Engineer: The target is a putative transcription regulator from Photobacterium, with this sequence: MVDMTSRYLFDLMQRYRAKMKTAVGAKALNLNAMHIQCIRYINEVGNCTANLIVQGLDRDKSQISLVIRDMAKRGWIELLPNPEDKRSKLIKLTDEGTELLEKVIQEEAVVAQKMKEGLSHEDIETFDRIVLTMQKNLMK

The starting minibinder is: SVTAEELREAQDRIYETVKSEFPDRVPSASLRLLRRMLEKSPSVLDALIAGMHILNQNGVLDD

Analyst: Every structure and binding outcome here is predicted, and none is measured.

Engineer: What does Pro27 to Glu do, in the loop before the binder's second helix?

Analyst: Predicted binding is much weaker than for the starting design. Pro27 rests against the target's Leu57, and with glutamate the binder has no reliable placement. A charge probably suits that leucine poorly, and the loop may also miss proline's rigidity.

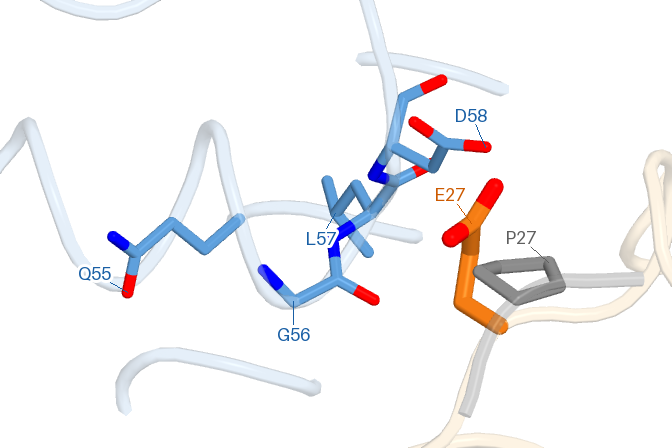
Pro27 to Glu, with the old side chain gray, the new one orange, and target residues Gln55, Gly56, Leu57 and Asp58 blue. In every panel, a dashed line is a polar contact in that particular model; the text counts only contacts that most of the models share.

Engineer: And Glu6 to Lys, in the first helix?

Analyst: That is expected to hurt badly. Glu6 forms salt bridges with the target's Arg129 and Lys136, whereas the lysine variant cannot be positioned with confidence. Reversing the charge plausibly turns attraction into repulsion.

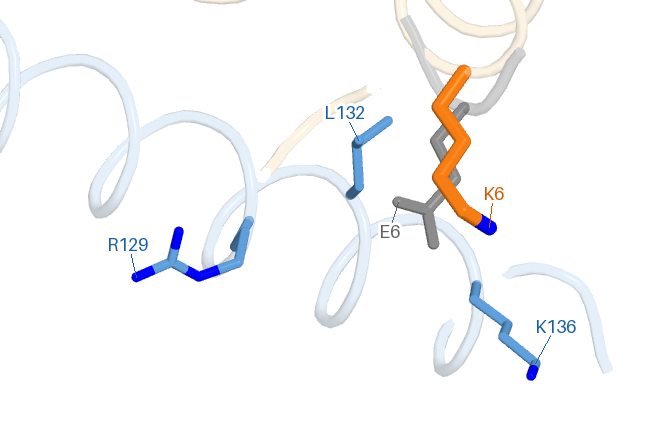
Glu6 to Lys, with target residues Arg129, Leu132 and Lys136.

Engineer: How does Ile49 to Val fare, in the third helix?

Analyst: It is computed to be strongly unfavorable. Ile49 lies against the target's Met115 and Lys116, while the shorter valine reaches only Met115. The binder's Ser1 also loses its contacts with the target's Glu125 and Arg129. Valine may underfill the site, and it is generally less suited to a helix.

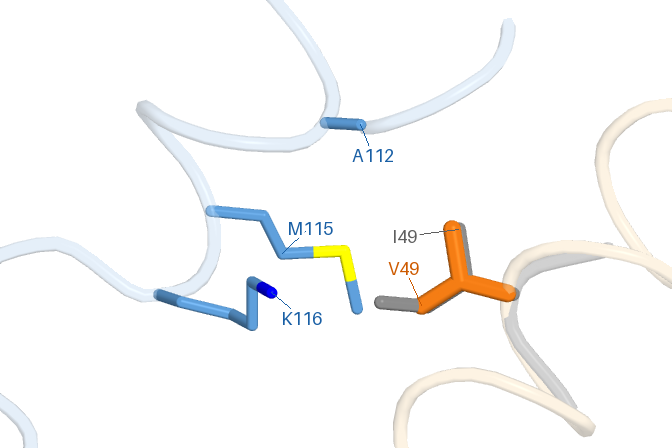
Ile49 to Val, with target residues Ala112, Met115 and Lys116.

Engineer: What about Gln57 to Glu, further along that helix?

Analyst: Predicted binding is stronger, and this variant becomes the running best. Glutamine only grazes the target, but glutamate settles against the target's Gln37 and forms a salt bridge with Arg40. That attraction seems to outweigh the like charge of the target's nearby Glu108. The binder's Ala29 also gains packing and a backbone hydrogen bond with the target's Gly56.

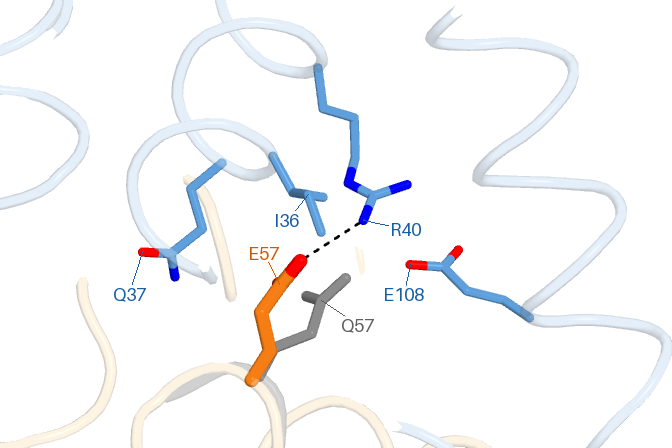
Gln57 to Glu, with target residues Ile36, Gln37, Arg40 and Glu108.

Engineer: With Glu57 carried forward, what comes of Leu33 to Glu in the second helix, together with Ser43 to Ile in the following loop?

Analyst: The pair is expected to hurt greatly. Glu33 keeps leucine's packing against the target's Arg40 and adds a salt bridge, while residue 43 only brushes the target in either form. Elsewhere, the binder's Val44 gains the target's Val131, but its Ser1, Leu45 and Ile49 lose packing with the target's Glu125, Ile124 and Lys116, respectively. Those losses may matter, though neither mutation can be blamed separately.

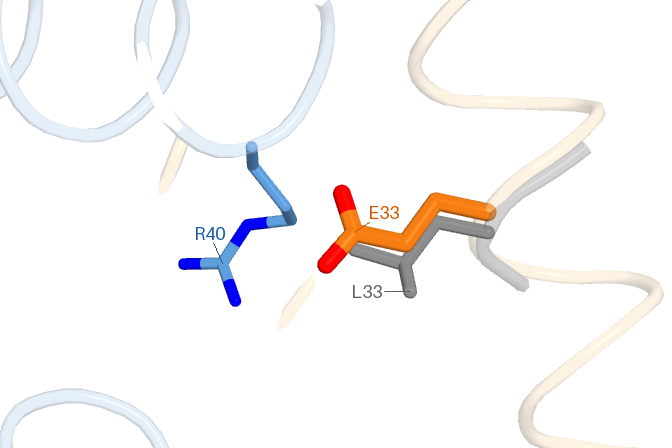
Leu33 to Glu, with target residue Arg40.

Engineer: What happens with His53 to Trp, in the third helix?

Analyst: Predicted binding is weaker than for the running best. Histidine hydrogen-bonds to the target's Tyr16 and sits against Glu108. Tryptophan keeps Glu108, gives up the hydrogen bond and leans on the target's Arg40, which loses contact with the binder's Leu33. The double ring may be too bulky here.

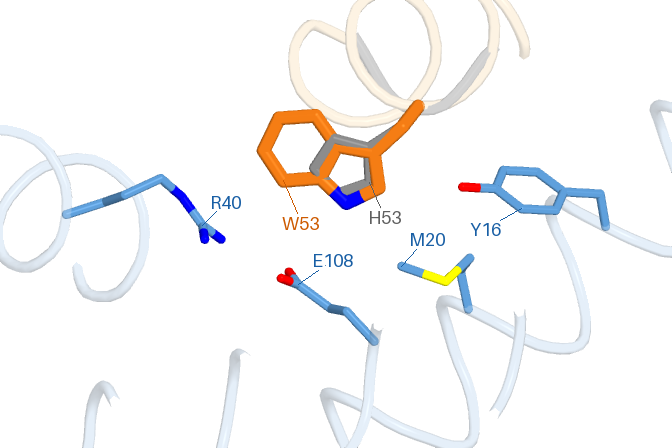
His53 to Trp, with target residues Tyr16, Met20, Arg40 and Glu108.

Engineer: And next door, Met52 to Phe?

Analyst: This mutation is computed to be unfavorable. Methionine nestles among the target's Met13, Tyr16 and Met115, and phenylalanine retains Met13 and Tyr16 but misses Met115. A flexible chain probably follows this hydrophobic pocket better than a rigid ring.

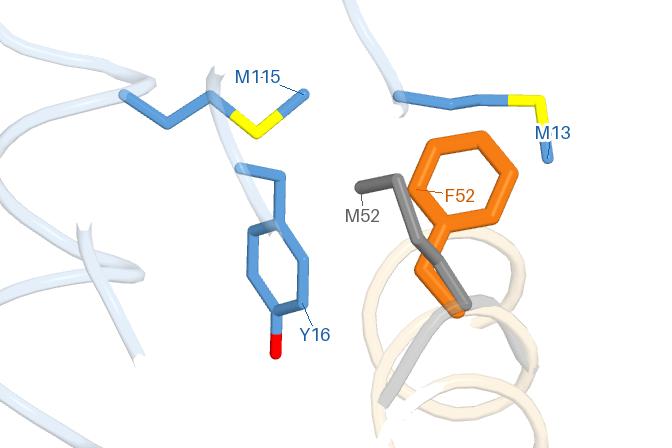
Met52 to Phe, with target residues Met13, Tyr16 and Met115.

Engineer: Back in the first helix, what does Glu6 to Ile do?

Analyst: It makes predicted binding far weaker. In the running best, Glu6 pairs with the target's Arg129 and Lys136 and lies against Leu132. Isoleucine cannot form salt bridges and hardly reaches Leu132. Taken with the lysine result, this suggests that an acidic residue suits this basic stretch of the target.

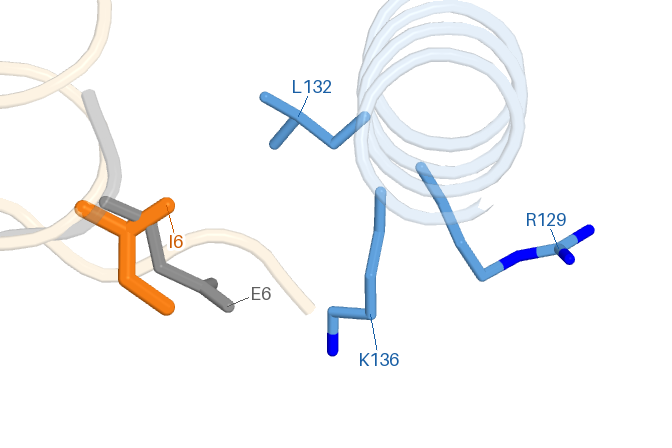
Glu6 to Ile, with target residues Arg129, Leu132 and Lys136.

Engineer: How about His53 to Phe?

Analyst: That is expected to help, and Phe53 joins Glu57 in the running best. The hydrogen bond to the target's Tyr16 goes, but the ring keeps Glu108 and gains Met20. A nonpolar side chain smaller than tryptophan seems to fit well. The improvement comes even though the binder's Glu6, Leu33 and Leu48 lose contacts with the target's Lys136, Arg40 and Val131, respectively.

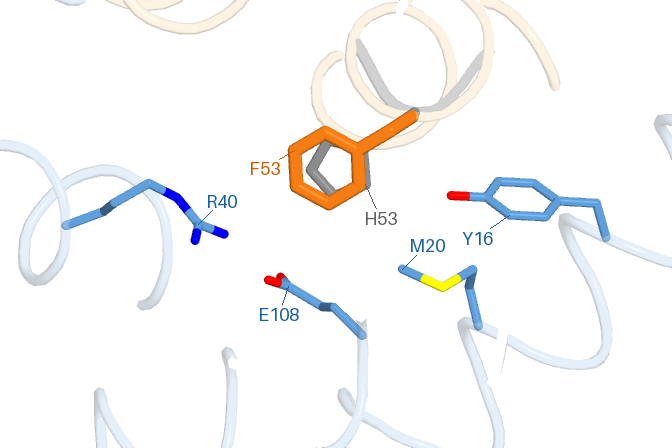
His53 to Phe, with target residues Tyr16, Met20, Arg40 and Glu108.

Engineer: On that background, what does Ala10 to Phe do in the first helix?

Analyst: Predicted binding is about the same, so the mutation is not kept. Alanine scarcely meets the target's Leu132, while phenylalanine spreads across Val131, Leu132 and Gln135. Some other packing appears too, but the binder's Ile49 and Asn56 lose the target's Lys116 and Tyr16, respectively. The gains and losses may cancel.

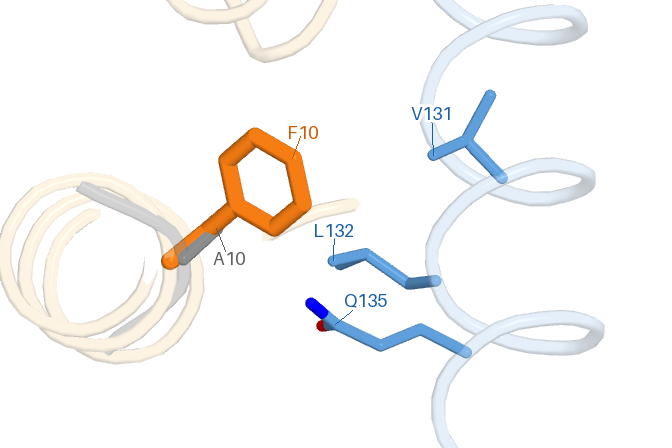
Ala10 to Phe, with target residues Val131, Leu132 and Gln135.

Engineer: And Glu39 to Asp, in the second helix?

Analyst: It is computed to be roughly neutral, and the running best stands. Neither side chain makes lasting contact with the target, and the charge is preserved, which probably explains the tolerance. Contacts shift elsewhere with little net effect, including a regained salt bridge from the binder's Glu6 to the target's Arg129.

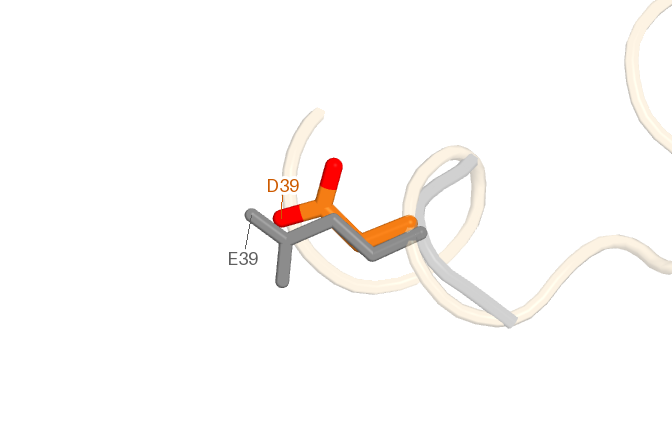
Glu39 to Asp, with no target residue near enough to be drawn.

Engineer: What about Ala10 to Phe together with Ile14 to Leu, both in the first helix?

Analyst: The combination is computed to be favorable and becomes the running best. Phe10 again covers the target's Val131, Leu132 and Gln135, and the binder's Val44 and Leu48 gain packing against Val131. Residue 14 has no consistent target contact before or after. Since Phe10 alone changes little, Leu14 makes the difference in this setting, perhaps by adjusting how the binder's helices fit together. Whether it would help without Phe10 is unknown.

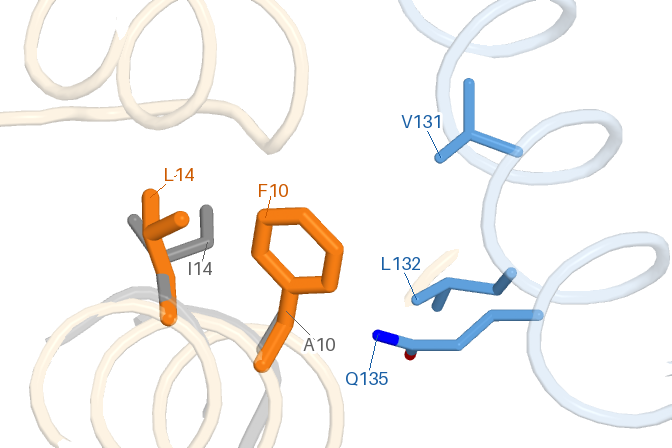
Ala10 to Phe and Ile14 to Leu, with target residues Val131, Leu132 and Gln135.

Engineer: With those carried forward, how does Leu45 to Lys fare, early in the third helix?

Analyst: Predicted binding is far weaker. Leucine tucks against the target's Lys116, Ile124 and Phe127, and its backbone hydrogen-bonds to Asp128. With lysine, no dependable bound arrangement emerges. Burying a positive charge in a hydrophobic patch beside another lysine is the likely cost.

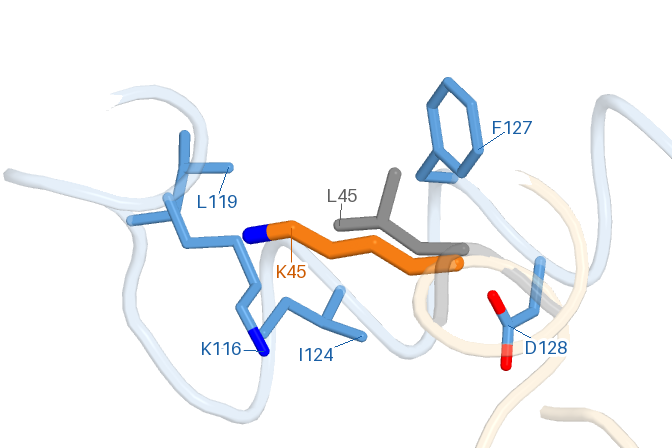
Leu45 to Lys, overlaid on the earlier design's pose, with target residues Lys116, Leu119, Ile124, Phe127 and Asp128.

Engineer: And its neighbour, Asp46 to Gln?

Analyst: That is expected to hurt a great deal. The salt bridge to the target's Lys116 becomes a hydrogen bond, and the binder's Ile49 loses its packing against the same lysine. The negative charge may hold Lys116 in place in a way a neutral amide cannot.

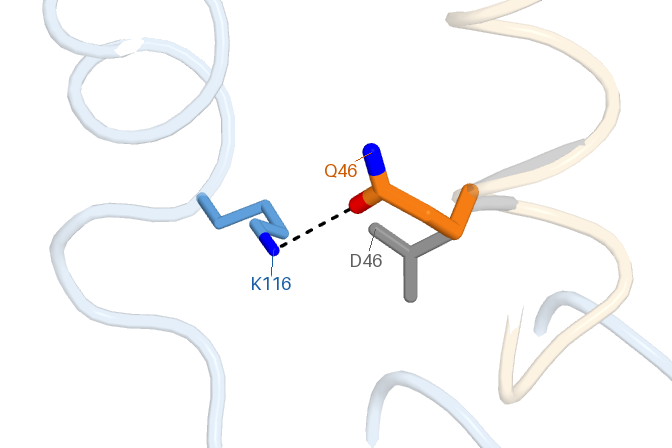
Asp46 to Gln, with target residue Lys116.

Engineer: What does Phe53 to Leu do?

Analyst: It leaves predicted binding essentially unchanged, so Phe53 stays. Leucine keeps the target's Glu108 but loses Met20. Among other shifts, the binder's Ser28 gains a hydrogen bond to the backbone of the target's Gly56. Reaching Met20 thus looks dispensable, and moderate size with nonpolar character may be what matters here.

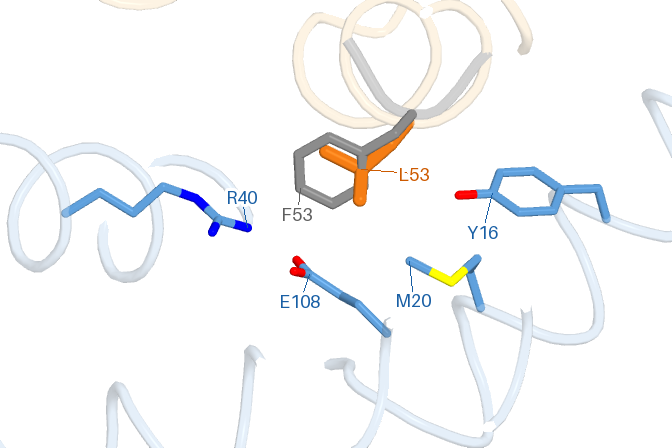
Phe53 to Leu, with target residues Tyr16, Met20, Arg40 and Glu108.

Engineer: How about Val44 to Arg, at the start of the third helix?

Analyst: It is computed to be highly unfavorable. Valine fits against the target's Asp128, Val131 and Leu132, with a backbone hydrogen bond to Asp128. Arginine keeps most of this and adds a hydrogen bond to the Asp128 backbone, but it loses Val131, and the binder's Phe10 loses Leu132. The long, charged side chain probably disturbs this hydrophobic cluster.

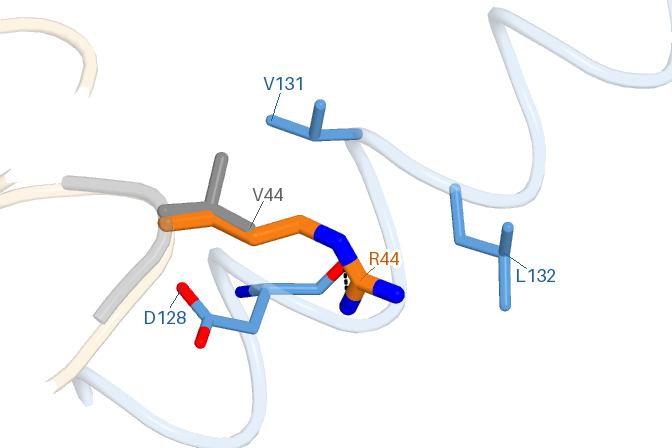
Val44 to Arg, with target residues Asp128, Val131 and Leu132.

Engineer: Which design is best overall?

Analyst: It is the one carrying Ala10 to Phe, Ile14 to Leu, His53 to Phe and Gln57 to Glu. Its predicted binding is much stronger than the starting design's, and its interface is modelled with confidence. Its sequence is: SVTAEELREFQDRLYETVKSEFPDRVPSASLRLLRRMLEKSPSVLDALIAGMFILNENGVLDD

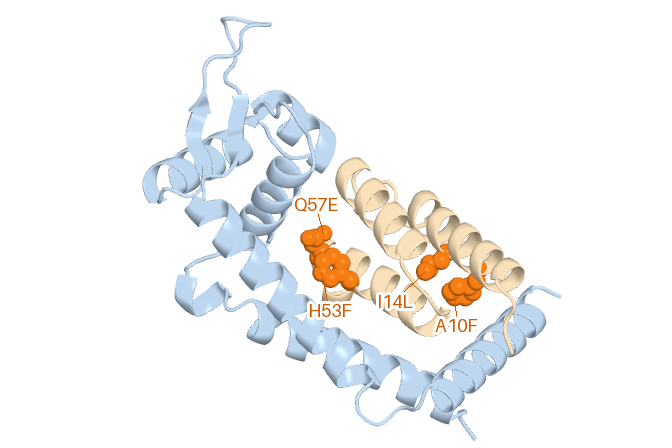
The whole final complex, with the target pale blue, the binder pale orange, and side chains that differ from the start as orange spheres.

Engineer: So what does this target want from a binder?

Analyst: The predictions favor an interface carried mainly by the binder's third helix, with closely fitted hydrophobic side chains. Val44, Leu45 and Leu48 cover the target's Ile124, Phe127, Val131 and Leu132, while Ile49 and a flexible Met52 meet the target's Met115. Position 53 prefers a medium-sized nonpolar residue, phenylalanine or leucine. From the first helix, Phe10 extends the hydrophobic surface, with a computed benefit seen only alongside Leu14.

Around that core, the predictions favor acidic residues facing basic ones: Asp46 for the target's Lys116, and Glu57 for its Arg40. The binder's Glu6 also looks worth keeping, although its salt bridges do not persist in the final model, and so does Pro27 against the target's Leu57.

They disfavor positive charge at binder positions 6, 44 and 45, neutral replacements at 6 and 46, glutamate at 27, valine at 49, phenylalanine at 52, tryptophan at 53, and Glu33 combined with Ile43. An added salt bridge or hydrogen bond is most likely to help predicted binding when the surrounding hydrophobic packing stays intact.